# Designing a minibinder for a phage major capsid protein

The target is a phage major capsid protein from Bacillota.

Target sequence: MSLSLEQANLLSNSTLQKGVVQTFQRTSPVLELLPFMTIAGNSYQYNVEEALPRIDYREINKGYQEGGGTVRKESESLVMLGGDVDVDIFIDRTLGNINDQRAIQTEMKSKAVARQFTNTFFKGNTDVATGGDPLSFNGIDTRLVGSANSVDVAGSALSLAMLHELLDLIEGGADVIFMTKKTRRALQAILEGQTHYIDEGRDKFGRVVQMFGGVEIRVMENGYGVNDGELYAMRFGKEEAVSGLTNGGVMVTDLGQIKEKPVLRTRIEFYCGMAIFNPKTAARIYGLSV

Starting binder sequence: DYFFDQFKTEDEIVDAIEDLIDIFEIKLEEGKPSNKSKIKQIAIFILRLMKMYKELTGEDLYPFLPESVKKYLEENPDILKLYQ

Folding the sequences together gives this model.
């Protein structure tokens, strides 16, 4: 039994988009957990309180010292992450049909886009003077520079007290802790030396997933933006905490056969960014010895 | 094929295999009949990349495959023969 070419293309496009979105979200612990706000256009503005109003006792007939609160609009802009997938029109049929090959290769490209977003989410820097990319967006590290929520532990070993401190920095309680595999092993060794352990679960690969203080620990892989010796905690929330920004989500476009060579081209585009609406909802500890 | 030619180093091949394993397991978890041909295709890609890795390094990656993939290959020996 054979499908018409038109019917095969329609089924392939619907399946392709769904598979790409699922693979994209499953590639990164960040993308599994991070809520995305859909914005109209390519920018979003919000208010940030820069300083609390100063409150002092005053002497009779003296004014208050200056220390009034300030409010400023912040603006976040979307950037475009994406790439093209080319599949040779003249394929080896022993490898399967062209639509399955297009789908699989497009899903692999979506994983690359997801990894790039994840790296930028933690490590993005738009300042050219410090080696940044002005076509990118600022990530957690850049946004926390100089704040009380970015803590250098200067080569200290991991301790449970550090994890409690990290969680205490998060106003309203943390949703997640991010760490590398190496740091997770150090934590596991600490916990194995005690009579009580925090709850455990299994991830989609059957690996043990640990919780600390009721907060899920998510382990970061190579290329995800979290390095050995770093800990991150955050609370997610559209318009209130850490959130992703997008316009239309991940888009997959079939460009068909292109003029330049005998390939079918598929384009993946993700218009994206992030915001931290409350700076006290994200924190990092860095400089750990692991 | 343009797809396989892009992987030049042992790290690039391993990264591609890991990506394909992730997609394989997503499709398997869905359990849809429409995923059968894609699961087969992914398994074929994984095996061909493992063959490329073995030719480059001499190391057989089969012992390091997750149980989900090994079970599939054991149930589909015609596909596994492509690696041999």
């Amino acid at each position: 039994m054979s499908l018409s070419l038109e019917q095969a293309n329609l089924l392939s496009n619907s399946t392709l988009q769904k598979g790409v979105v699922q693979t994209f979200q499953r590639t990164s612990p960040v993308l599994e957990l991070l809520p995305f706000m859909t914005i109209a256009g390519n920018s979003y503005q919000y208010n940030v309180e820069e300083a609390l109003p100063r409150i002092d006792y005053r002497e009779i007939n003296k004014g208050y010292q200056e220390g009034g609160g300030t409010v400023r609009k912040e603006s976040e802009s979307l950037v475009m992450l994406g790439g093209d997938v080319d599949v040779d029109i003249f394929i080896d049929r022993t490898l399967g049909n062209i639509n399955d090959q297009r789908a699989i290769q497009t899903e692999m490209k979506s994983k690359a886009v997801a990894r790039q977003f994840t790296n930028t989410f933690f490590k993005g820097n738009t300042d050219v003077a410090t080696g940044g990319d002005p076509l990118s967006f600022n990530g957690i590290d850049t946004r926390l520079v100089g704040s009380a929520n970015s803590v250098d532990v200067a080569g200290s070993a991991l301790s449970l007290a550090m994890l409690h401190e990290l969680l205490d920095l998060i106003e309203g309680g943390a949703d997640v802790i991010f760490m590398t595999k190496k740091t997770r092993r150090a934590l596991q060794a600490i916990l194995e030396g005690q009579t009580h352990y925090i709850d455990e679960g299994r991830d989609k690969f059957g690996r043990v997933v640990q919780m600390f203080g009721g907060v899920e620990i998510r382990v970061m892989e190579n290329g995800y933006g979290v390095n050995d010796g770093e800990l991150y905690a955050m609370r997610f929330g559209k318009e209130e905490a850490v959130s992703g920004l997008t316009n239309g989500g991940v888009m997959v476009t079939d460009l068909g056969q292109i003029k330049e060579k005998p390939v079918l081209r598929t384009r993946i585009e993700f218009y994206c960014g992030m915001a931290i609406f409350n700076p006290k909802t994200a924190a990092r500890i860095y400089g750990l010895s692991v | 094929d343009y797809f396989f030619d892009q992987f030049k180093t042992e790290d690039e091949i391993v990264d591609a295999i890991e990506d394909l394993i992730d997609i394989f397991e997503i499709k398997l978890e869905e359990g849809k009949p429409s995923n059968k041909s894609k699961i087969k295709q992914i398994a074929i890609f994984i095996l061909r990349l493992m063959k490329m890795y073995k030719e480059l390094t001499g190391e057989d990656l089969y012992p390091f495959l997750p149980e989900s993939v090994k079970k599939y290959l054991e149930e589909n020996p015609d596909i596994l023969k492509l690696y041999q």

Every structure and outcome here is computed rather than measured, each effect coming from a comparison of predicted interfaces.

## Round 1: D19W

In the binder's second helix, D19 lies against target K111 and forms a salt bridge with R115. What happens if it becomes tryptophan?

Result: D19W is expected to reduce affinity sharply, so the starting design remains the incumbent. The ring touches target K111, A112 and R115, and several contacts shift elsewhere. The added surface probably cannot replace the lost charge pair.

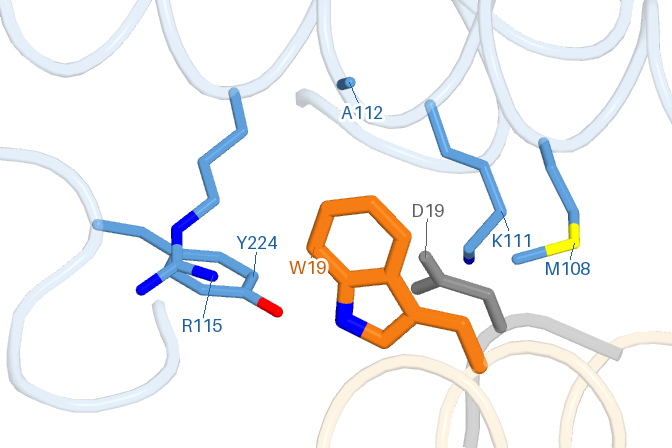
D19W, with the old side chain in gray, the new one in orange, and target M108, K111, A112, R115 and Y224 in blue. Dashes in these pictures mark polar contacts in a single prediction; a bond that most other predictions lack is treated as absent in the text.

## Round 2: F45E

F45, in the binder's third helix, rests on target Q101 and I104. How does glutamate fare there?

Result: The substitution is predicted to impair binding. E45 only grazes target Q101, I104 and Q105, which suggests that a flexible, charged side chain covers this patch less well than an aromatic ring.

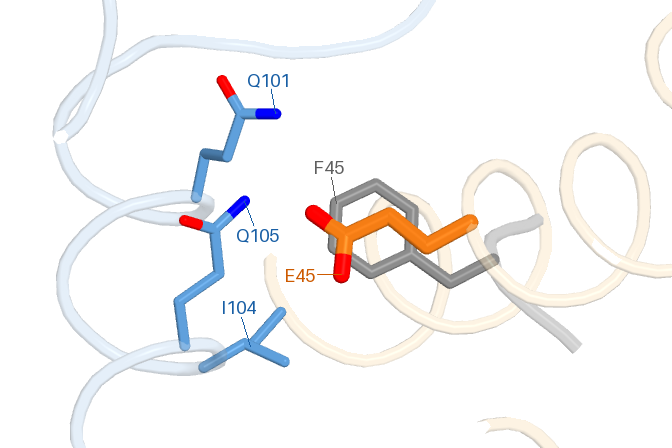
F45E beside target Q101, I104 and Q105.

## Round 3: F3M

From the binder's first helix, F3 contacts target Q105 and M108. What does methionine, another hydrophobic residue, do in its place?

Result: F3M is computed to be unfavorable. Methionine reaches the same partners, so the contacts alone do not explain the loss. The flat, rigid ring may simply fit better.

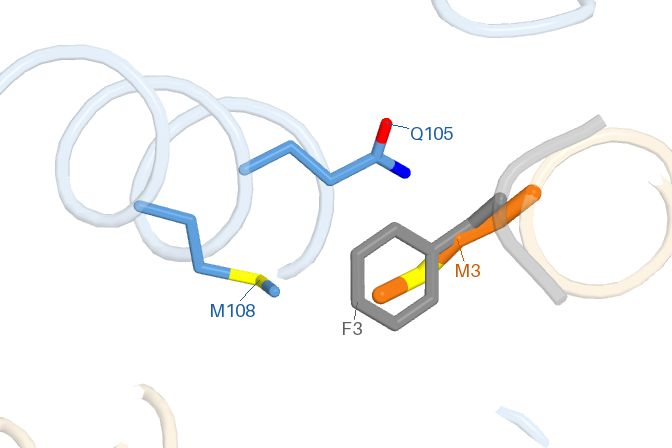
F3M with target Q105 and M108.

## Round 4: D19Q

Back at binder D19, which meets target K111 and pairs with R115, what is the effect of a polar but neutral glutamine?

Result: A large predicted loss follows. Q19 touches target M108, K111 and R115 without a salt bridge, although binder D15 now pairs with R115. Two very different neutral replacements have fared badly, so a negative charge at this exact position seems to matter.

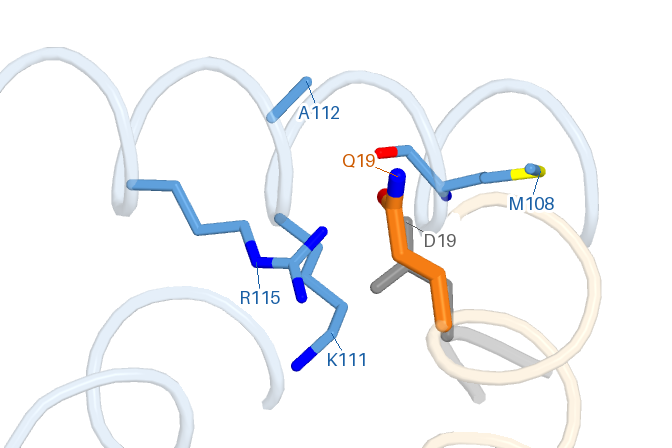
D19Q near target M108, K111, A112 and R115.

## Round 5: E25Q

E25, on the binder's second helix, has no lasting contact with the target. Does removing its charge matter?

Result: Predicted binding is essentially unchanged, and the incumbent stays. Q25 finds no consistent partner either, so this charge presumably contributes little to the interface.

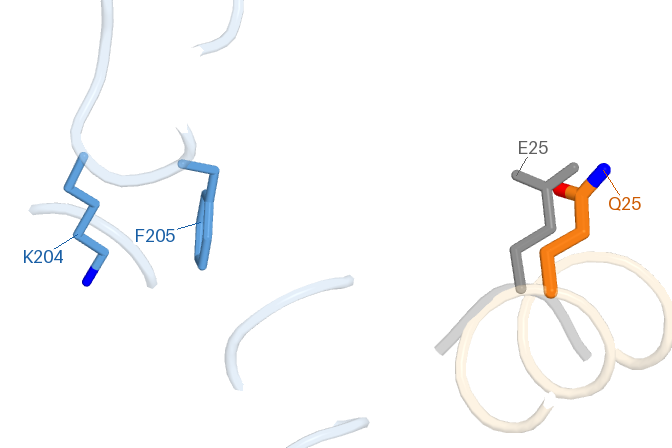
E25Q with target K204 and F205.

## Round 6: A16E

The small A16 of the binder's second helix just brushes target M108. What if it grows into glutamate?

Result: This variant is expected to be a much weaker binder. It cannot be placed reliably on the target, so its contacts are unknown. One possibility is that a larger, charged group is poorly tolerated beside the target's nonpolar M108.

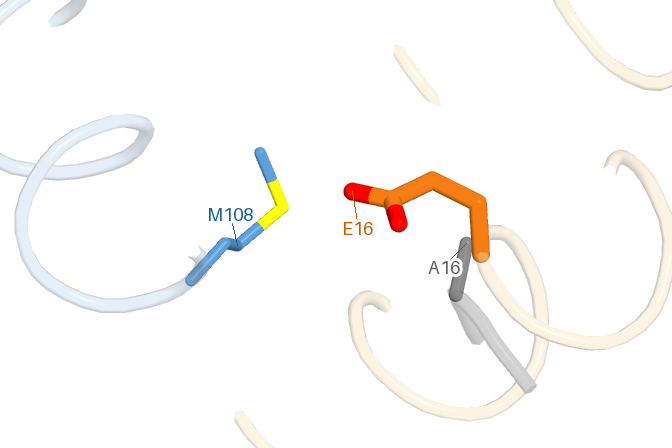
A16E with target M108.

## Round 7: Q41M

Q41, in the binder's third helix, hydrogen-bonds to the backbone of target L95 and leans on D100 and Q101. How does methionine compare?

Result: The substitution is computed to be about neutral and is not kept. M41 lies along target L95, G96, D100, Q101 and I104, and binder F45 also reaches L95. Broader packing plausibly offsets the missing hydrogen bond.

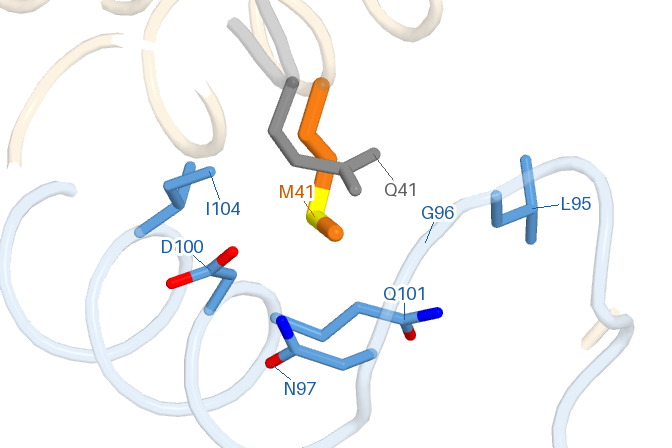
Q41M among target L95, G96, N97, D100, Q101 and I104.

## Round 8: I23H

Binder I23 sits in the second helix, against target E107, M108 and K111. What would you expect from histidine?

Result: I23H is predicted to impair binding severely. No dependable bound arrangement emerges, leaving no contacts to interpret. A polar ring may be a poor match for the target's methionine and the hydrocarbon stems of its charged neighbors.

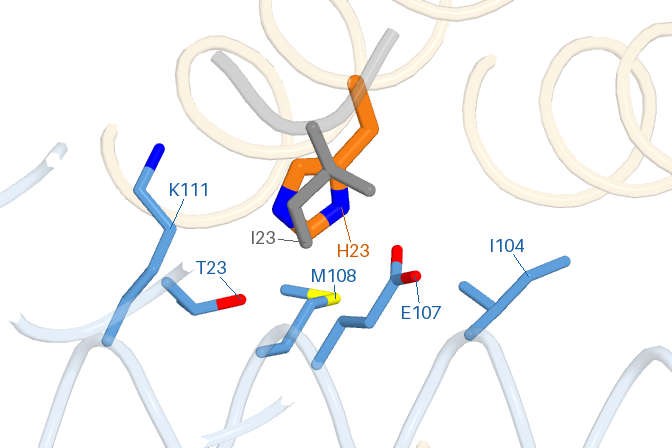
I23H with target T23, I104, E107, M108 and K111.

## Round 9: F3S

The ring of binder F3 meets target Q105 and M108. How does a small, polar serine do instead?

Result: F3S is expected to reduce affinity greatly. S3 loses target M108 and only skims Q105, while the salt bridge from binder K38 to target D100 disappears. The predicted order of phenylalanine, methionine, then serine suggests that this site rewards hydrophobic bulk, ideally aromatic.

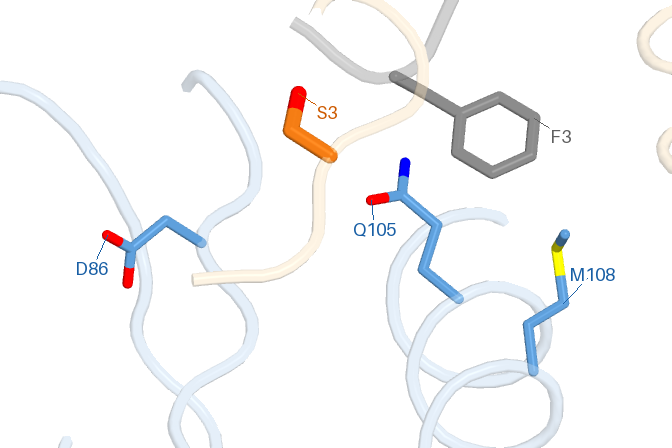
F3S near target D86, Q105 and M108.

## Round 10: Q41W

Binder Q41 still touches target D100 and Q101 and bonds to the L95 backbone. What does tryptophan bring?

Result: The variant is expected to be a weaker binder. W41 contacts target L95, G96 and Q101 but gives up both the hydrogen bond and D100. Unlike flexible methionine, the rigid ring probably cannot follow the surface well enough to compensate.

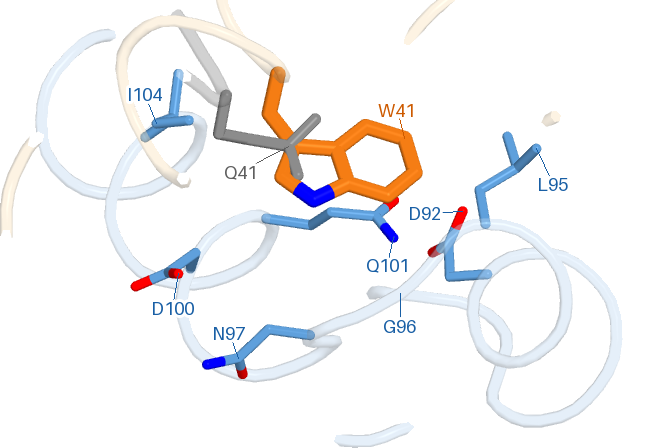
Q41W among target D92, L95, G96, N97, D100, Q101 and I104.

## Round 11: L20V

L20, in the binder's second helix, presses against target M108. What follows from shortening it to valine?

Result: L20V is computed to be strongly unfavorable. V20 still meets target M108, but binder E29, E30 and K38 lose their polar links to target R26, Q22 and D100, respectively, while binder Y2 and Q41 gain contacts. The substitution may alter how the whole binder sits.

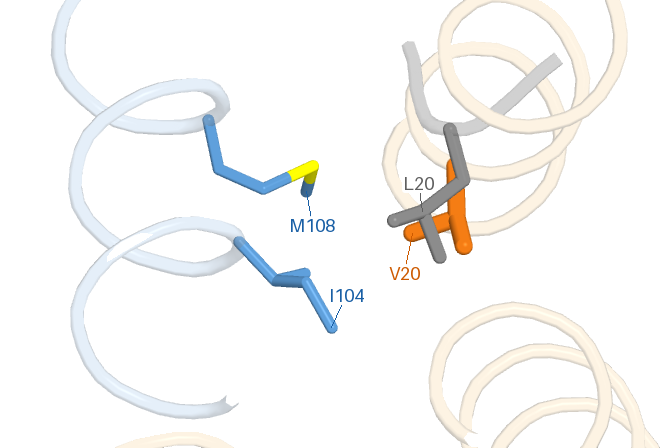
L20V beside target I104 and M108.

## Round 12: L20I

Isoleucine matches leucine in size but branches closer to the backbone. How does it serve at binder L20, opposite target M108?

Result: The predicted loss is again large. I20 touches target I104 as well as M108, yet binder E30 and K38 lose their links to target Q22 and D100. Valine and isoleucine both branch at the beta carbon, so leucine's shape or its greater preference for helices is the likely difference.

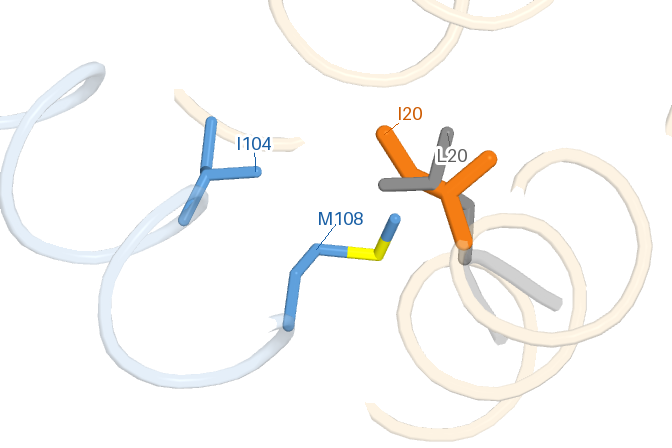
L20I beside target I104 and M108.

## Round 13: F45Y

Binder F45 covers target Q101 and I104. What happens when tyrosine adds a hydroxyl to that ring?

Result: F45Y is predicted to improve binding, and this design becomes the incumbent. Y45 retains both contacts, extends to target Q105, and hydrogen-bonds to Q101 and Q105. Binder F4 also picks up target L95. The gain probably comes from adding polar bonds while keeping the ring that glutamate lacks.

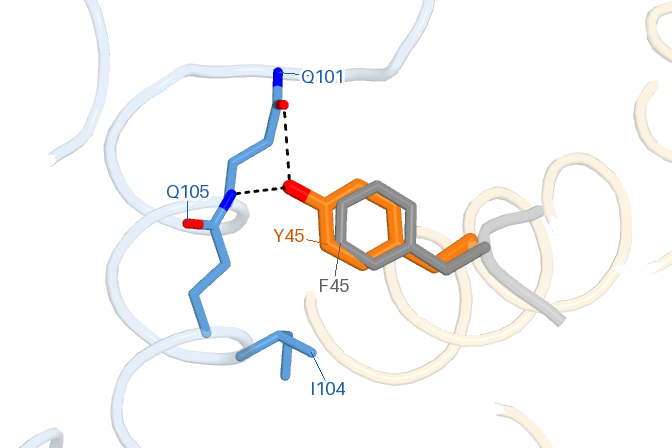
F45Y with target Q101, I104 and Q105.

## Round 14: F7Y

In the new incumbent, binder loop residue F7 makes only glancing contact with target M108. What does the same added hydroxyl do here?

Result: Expected affinity stays about level, so F7 is retained. Y7 remains at the fringe of target M108, where its hydroxyl apparently finds no partner.

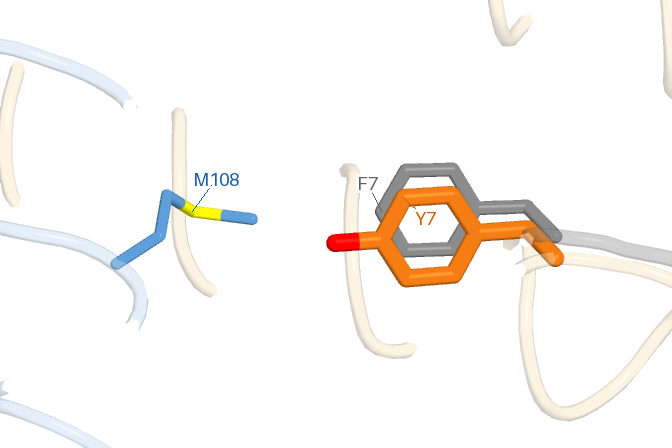
F7Y near target M108.

## Round 15: I26F

I26, in the binder's second helix, lies against target Q22 and R26 in the incumbent. How does phenylalanine fare?

Result: I26F is expected to enhance affinity and is carried forward. F26 has the same partners, while target R26 trades its salt bridge with binder E29 for one with binder D22. The ring may offer arginine a broader face, though its effect cannot be separated from that rearrangement.

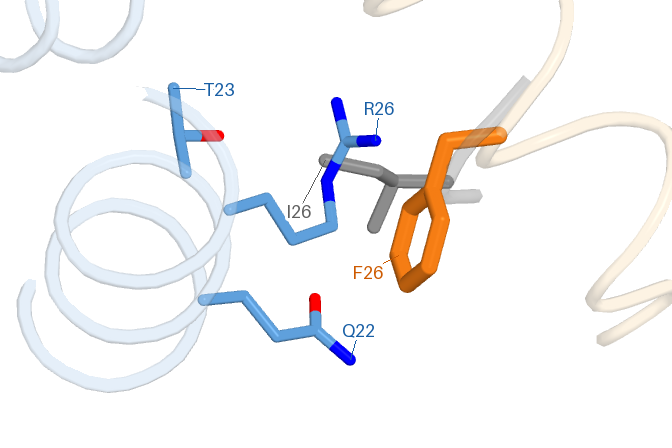
I26F with target Q22, T23 and R26.

## What this target wants

The best design overall is F45Y+I26F, which is expected to be a much stronger binder than the starting design and has a confidently predicted interface.

Final binder sequence: DYFFDQFKTEDEIVDAIEDLIDIFEFKLEEGKPSNKSKIKQIAIYILRLMKMYKELTGEDLYPFLPESVKKYLEENPDILKLYQ

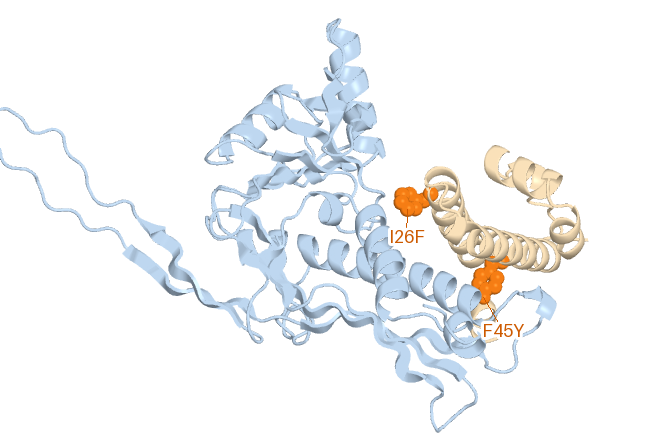
The final complex, with the target in pale blue, the binder in pale orange, and the side chains of F45Y+I26F as orange spheres.

The predictions favor a hydrophobic center around target M108 and I104, supplied by binder F3, L20, I23 and the untested I42. Shape appears to count as much as oiliness: of the residues tried, a ring does best at position 3, leucine at 20 and isoleucine at 23.

Around that center, they favor complementary charges, notably binder D19 opposite target R115. Binder D22, K27 and K38 also form modelled salt bridges, though no round tests them. Aromatic residues supply the predicted gains, with binder Y45 bonding to target Q101 and Q105, and binder F26 resting against target Q22 and R26.

The predictions argue against neutralizing binder position 19, removing the ring at 3 or 45, and beta-branching at 20. They also disfavor glutamate at 16, histidine at 23 and tryptophan at 41. By contrast, binder substitutions E25Q, Q41M and F7Y each make little computed difference.